The target was an Hpt domain-containing protein from Oscillatoriales, and the sequence used may represent just one domain of it. Its site was a mainly helical surface, where a strip of aliphatic side chains ran along the C-terminal helix between polar and charged residues.

Target sequence: MKTAVAERHSQPDGCVAGSSFQLPLGKELFDPERLADICDGDVQFENEVVQMFLEDAISHFEAALLAVKAGDFQRLGREAHYLKGASANMGAHALEAIALDLEIQSGQNSGYCEQTLISVLVNIIDKLNRSLAEIL

Starting minibinder, 69 residues: MSEEERRELLRRLDEIDEKLDEVVEKYFSGSESDVVIVEQLRKLAPEIVSVIRKRRDLIKEEEVKRRLQ

Backbone model:
Amino acid sequence: MKTAVAERHSQPDGCVAGSSFQLPLGKELFDPERLADICDGDVQFENEVVQMFLEDAISHFEAALLAVKAGDFQRLGREAHYLKGASANMGAHALEAIALDLEIQSGQNSGYCEQTLISVLVNIIDKLNRSLAEIL
Amino acid sequence: MSEEERRELLRRLDEIDEKLDEVVEKYFSGSESDVVIVEQLRKLAPEIVSVIRKRRDLIKEEEVKRRLQ
Repeated sequence: MKTAVAERHSQPDGCVAGSSFQLPLGKELFDPERLADICDGDVQFENEVVQMFLEDAISHFEAALLAVKAGDFQRLGREAHYLKGASANMGAHALEAIALDLEIQSGQNSGYCEQTLISVLVNIIDKLNRSLAEIL
Repeated sequence: MSEEERRELLRRLDEIDEKLDEVVEKYFSGSESDVVIVEQLRKLAPEIVSVIRKRRDLIKEEEVKRRLQ
């Protein structure tokens, strides 16, 4: 019955050991239609809005990371909840899915989501760096 | 913002990109513990914020100069 298991498994295996570190590269972080909708097709404004969101998201993912390291699952839950809502609002569906998973893990006192947070931080930093380079 | 100022900001972004590549390589190779990797990533966030803030300040300075001309 491998078909059903394989179909359900598209997530990073709940941060289980042995999985390769994966960068979410090659895909847009944001739904391009949503971004155009928010910014009325103004590419310069899109860059600024994306930059503001990513700066905010880095701060909250860092807080989530510190919460995981400290075993502070209440704080992890609060940060994850915030990131879920903010990501949904921006059409950042990959980040929204990660935030939902973190929120669920916070209720289960799981300590293995550091690998997921590391991957997210790498991706956010890369995207923010590229966004800044484009507007300079 | 002057061309010199723009080049400096771009240079700082290149440095951040190089540091990020190094962190990713260390993580992927397993040469550093997760604790060290997390700490290295955490240090990159304020560097990016610093570039954002500097760009904003330089834009404001240029606006002030234009209004005084």

The binder laid two helices against this surface. Its first helix ran from R6, beside target L136, to Y27, beside target Q115 and I118. Its second ran back the other way, setting L41, L44, I48, V51 and I52 along the aliphatic strip. All structures and binding outcomes described here were computed, and none was measured in an experiment. Each step made one or two replacements in the best binder so far, called the reference.

The first step was V24W/F28M, in the first helix, where V24 rested on target V122 and F28 grazed target F21. Predicted affinity was essentially unchanged, and the starting design remained the reference. W24 reached target S119 as well as V122, while M28 had no lasting partner. The extra reach brought no net benefit in this pair.

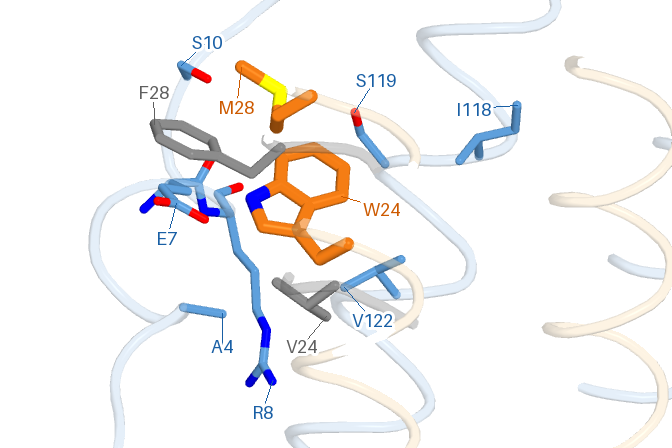
V24W/F28M near target R8, I118, S119 and V122, with old side chains in gray, new ones in orange and target residues in blue. The close-ups each come from a single predicted structure, whose polar contacts are dashed; the description keeps to bonds found in a majority of the models.

V49F/I52Q altered the second helix, where V49 lay against target E55 and I52 against target L128 and L132. The pair came out ahead in the prediction and became the reference. F49 kept the contact with target E55 and extended to L128, while Q52 formed a hydrogen bond with target Q51. The ring may have taken over the covering of the leucine as the amide engaged the polar edge of the site, but neither replacement was tested alone.

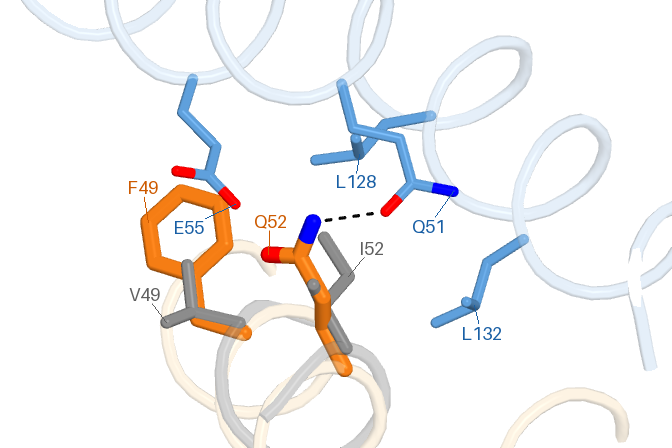
V49F/I52Q with target Q51, E55, L128 and L132, the old binder superimposed on the new pose.

P46N replaced a proline in the second helix that had no consistent contact with the target. The modelled interface improved, and this variant became the reference. N46 made no lasting contact either, but neighboring A45 now met target I125, while binder V24 lost a contact with target F21. Proline lacks the backbone amide hydrogen used in helical hydrogen bonding, so its removal plausibly helped indirectly, by letting the helix seat more regularly.

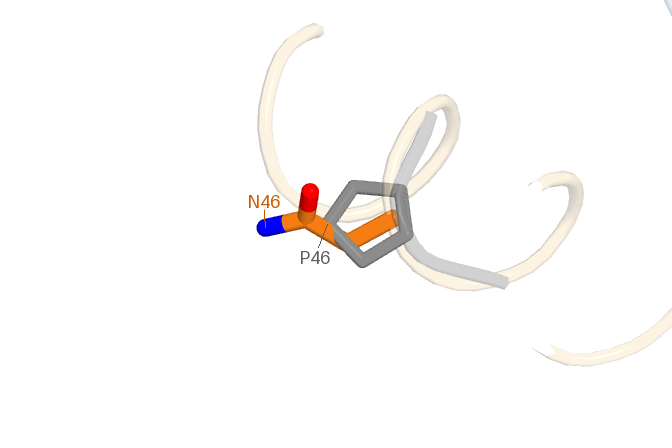
P46N, with no target residue near enough to be drawn.

L10P/Y27H changed both ends of the first helix. L10 had touched target A133 and L136, and Y27 had hydrogen-bonded to target R8 while resting on Q115 and I118. Predicted affinity decreased, and the pair was dropped. P10 retained only target L136, while H27 hydrogen-bonded to target Q115 and stayed on I118 but lost R8. Binder R6, L20 and F28 also lost contacts. A proline disturbing the helix was a likely cause, although the histidine may have contributed.

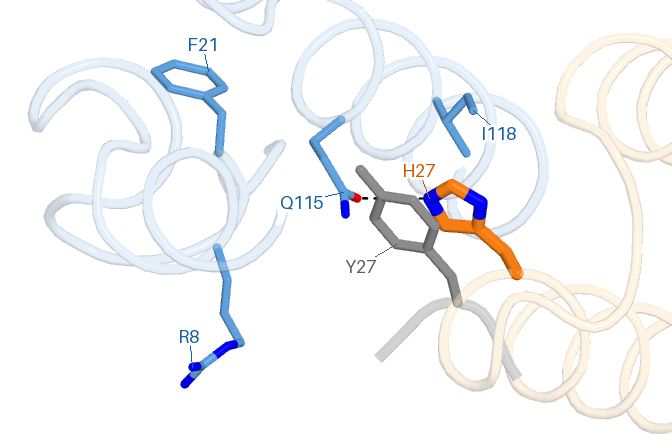
Y27H with target R8, F21, Q115 and I118.

F28L removed a ring that, in this reference, lay on V5, A6 and R8 of the target's N-terminal loop. The variant came out about level in the prediction and was not kept. L28 touched target F21 instead. Such an easy exchange of partners suggested that the ring's contacts with the loop were not essential.

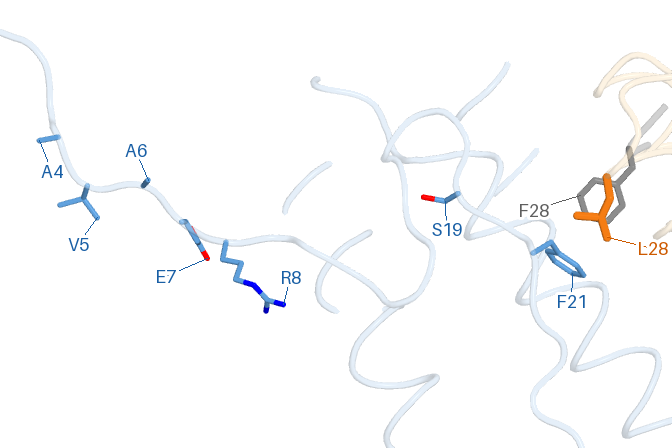
F28L with target V5, A6, R8 and F21.

M1T changed the binder's first residue, which sat in a loop and only brushed target L136. The replacement was expected to hurt and was discarded. T1 had no regular partner. Farther away, binder R42 and A45 lost their packing against target E62 and I58, respectively, while binder L13, V38 and I48 gained contacts. These scattered shifts did not clearly explain the result.

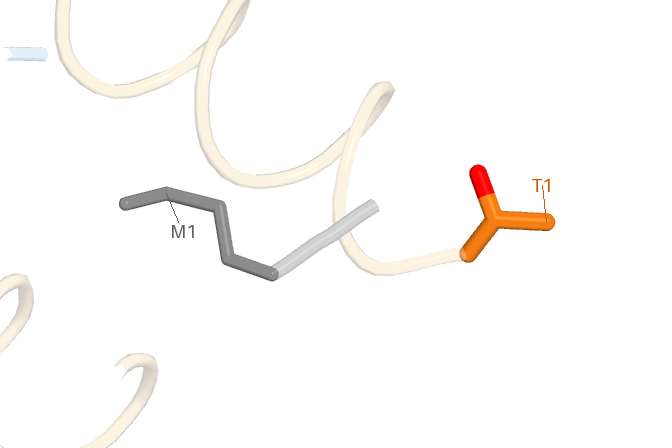
M1T, with the old binder superimposed on the new pose and no target residue close enough to show.

In L9Y/R56K, the outgoing leucine touched target L136 and the arginine formed a salt bridge with target E48. This variant came out behind in the prediction, so the reference stood. Y9 still met target L136, whereas K56 paired with target E55 instead. Binder F28 also came away from target R8, and binder A45 from target I58. Either the redirected salt bridge or the bulk of the tyrosine could have been responsible.

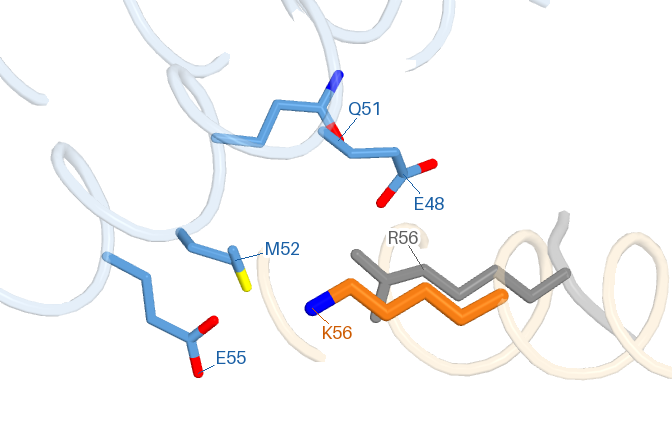
R56K with target E48, Q51, M52 and E55.

D21L replaced an aspartate of the first helix that made only glancing contact with target M1, K2 and T3. Predicted affinity held roughly steady, and the aspartate stayed. L21 found no stable partner, so the added hydrophobic surface apparently had nothing to bury itself against.

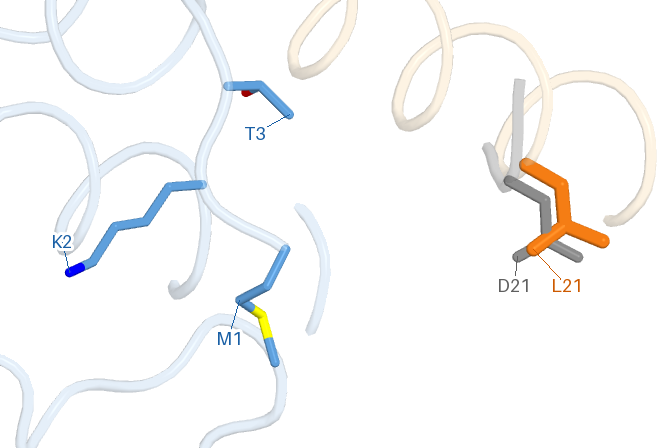
D21L with target M1, K2 and T3.

D21R reversed the charge of the same aspartate at the fringe of the target's N-terminus. It was expected neither to help nor to hurt, and was not adopted. R21 lay near the like charge of target R130, while binder I48 gained target I125 and binder F28 lost target R8. With acidic, aliphatic and basic residues faring alike, position 21 seemed to contribute little.

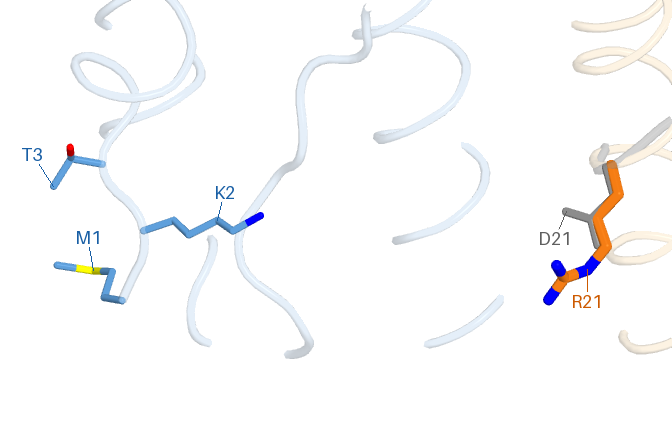
D21R beside target M1, K2 and T3.

L13Y acted on the middle of the first helix, where L13 nestled against target N129, L132 and A133 and made a backbone hydrogen bond to N129. The modelled interface deteriorated sharply, and the leucine was retained. Y13 preserved the hydrogen bond but lost target L132, and binder L10 lost target A133. A new hydrogen bond from binder R55 to the backbone of target I135 did not compensate. The long, flat tyrosine probably could not occupy a space suited to a branched leucine.

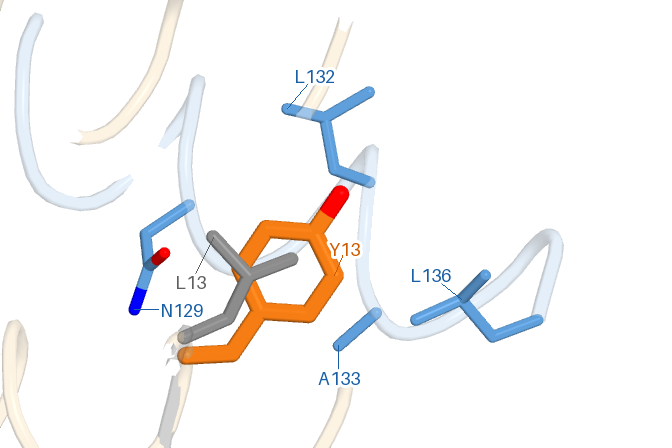
L13Y with target N129, L132, A133 and L136.

Y27W/V38G replaced the tyrosine that engaged target R8, Q115 and I118, together with a valine of the second helix that touched target E62. The prediction showed no appreciable change, and the reference was kept. W27 lost the hydrogen bond to target R8 but held the same packing partners and added S119, while G38 merely skimmed target L65. Nearby, binder I37 gained target I118, and binder D34 lost its salt bridge with target K69. Gains and losses may have offset one another.

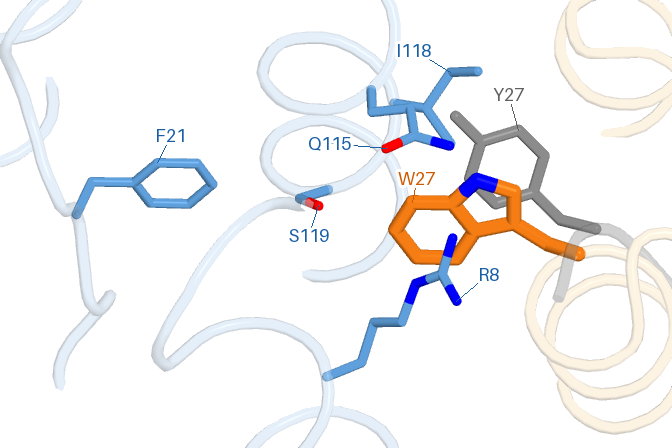
Y27W with target R8, F21, Q115, I118 and S119.

L41Y altered a leucine of the second helix seated among target L121, V122 and I125. Predicted affinity decreased greatly, and the variant was rejected. Y41 touched target I118 and V122, having left L121 and I125. Among other shifts, binder A45 lost target I125 and binder I16 lost target N129. This aliphatic patch appeared unable to accommodate a larger ring with a polar tip without unsettling both helices.

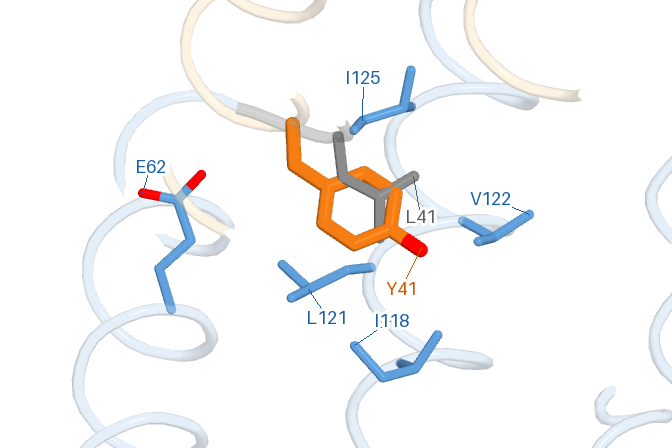
L41Y with target E62, I118, L121, V122 and I125.

L10F/R55H addressed the target's C-terminal end. L10 had rested on target A133 and L136, while R55 had lain along target I135 and L136 and formed a salt bridge with E48. The modelled interface was about as good as before, and neither replacement was carried forward. F10 and H55 kept the same packing partners, although the salt bridge disappeared. The end of the target helix may have left room for rings, and that charge pair seemed dispensable in this combination.

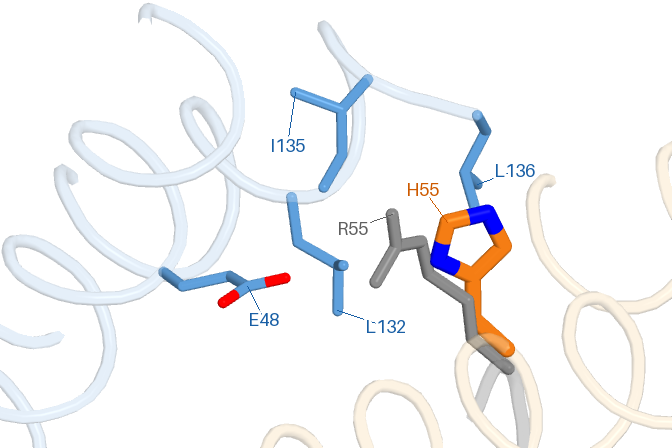
R55H with target E48, L132, I135 and L136.

L13F/L41W replaced both the leucine on target N129, L132 and A133 and the leucine on target L121, V122 and I125. The pair came out far behind in the prediction and was set aside. The binder could not be placed reliably, so no new contacts could be assigned. Crowding by aromatic rings would agree with the tyrosine results at both positions, though the share of each replacement was unknown.

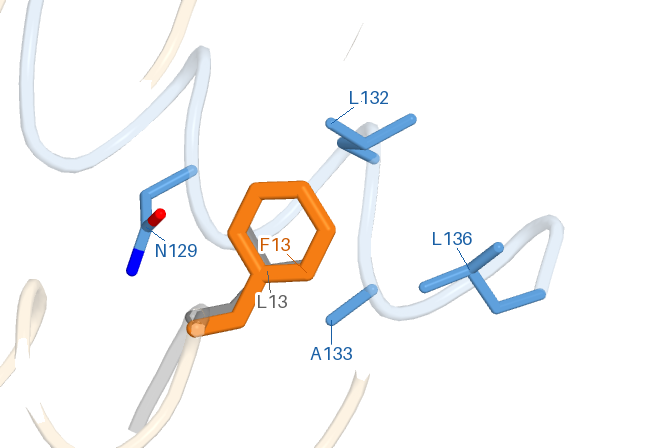
L13F with target N129, L132, A133 and L136, the variant superimposed on the earlier design's pose.

V38S put a small polar residue in place of the valine beside target E62. Predicted affinity scarcely moved, leaving the reference in place. S38 made only faint contact with target L65 and K69. Together with the earlier glycine variant, this suggested that the interface depended little on this side chain.

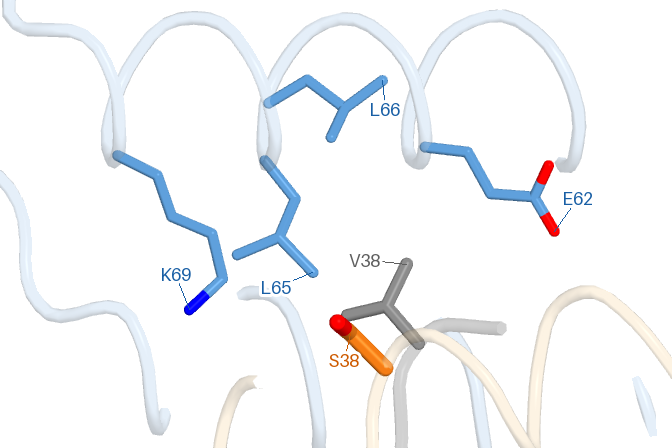
V38S with target E62, L65, L66 and K69.

L9K/L13R introduced positive charges where L9 touched target L136 and L13 touched target N129, L132 and A133. The pair was expected to hurt severely and was not retained. K9 only grazed target L132, and R13 kept just target N129, including the backbone hydrogen bond. Binder L10 and R55 both lost target L136, and binder Q52 lost target L132. Charged groups are costly to bury against aliphatic side chains, which probably loosened this end of the interface, although the two replacements were not separated.

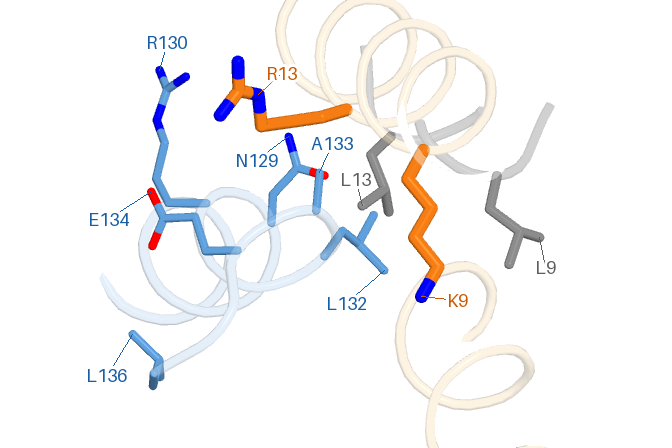
L9K/L13R with target N129, R130, L132, A133 and L136.

The best design overall was therefore the reference established in the third step, carrying P46N/V49F/I52Q. It came out far ahead of the starting design in the prediction, and its interface was modelled with confidence.

Final sequence: MSEEERRELLRRLDEIDEKLDEVVEKYFSGSESDVVIVEQLRKLANEIFSVQRKRRDLIKEEEVKRRLQ

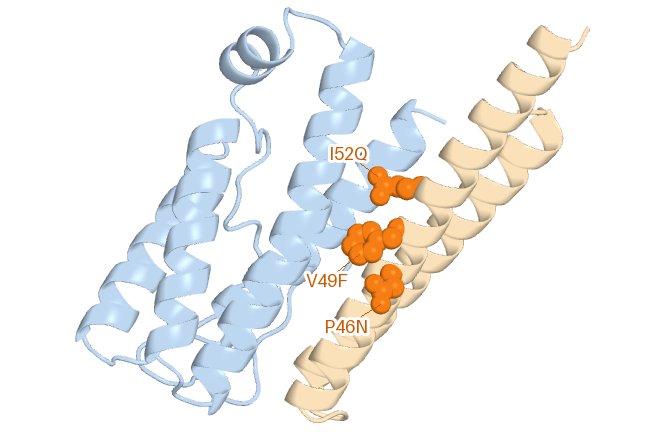
The whole final complex, with the target in pale blue, the binder in pale orange and the side chains that differ from the start as orange spheres.

Against this target, the predictions favored two helices covering the aliphatic strip, with leucine at binder position 13 against target N129, L132 and A133, and leucine at position 41 against target L121, V122 and I125. Binder I16, L20, I48 and V51 lined the same surface but were never varied. In the second helix, the predictions preferred asparagine to proline at position 46. They also favored, as a pair, a phenylalanine at 49 reaching target L128 and a glutamine at 52 hydrogen-bonding to target Q51 and E55. Salt bridges ringed this core, including those from binder R42 to target E62 and from binder R56 to target E48, although their individual value was not established.

Binder positions 21, 28 and 38 accepted the alternatives tried with little predicted change. Variants with threonine at 1, proline at 10 plus histidine at 27, or tyrosine at 9 plus lysine at 56 were disfavored. Above all, the predictions argued against aromatic rings at 13 or 41 and against paired positive charges at 9 and 13, since every large drop in predicted affinity involved giving up binder L13 or L41.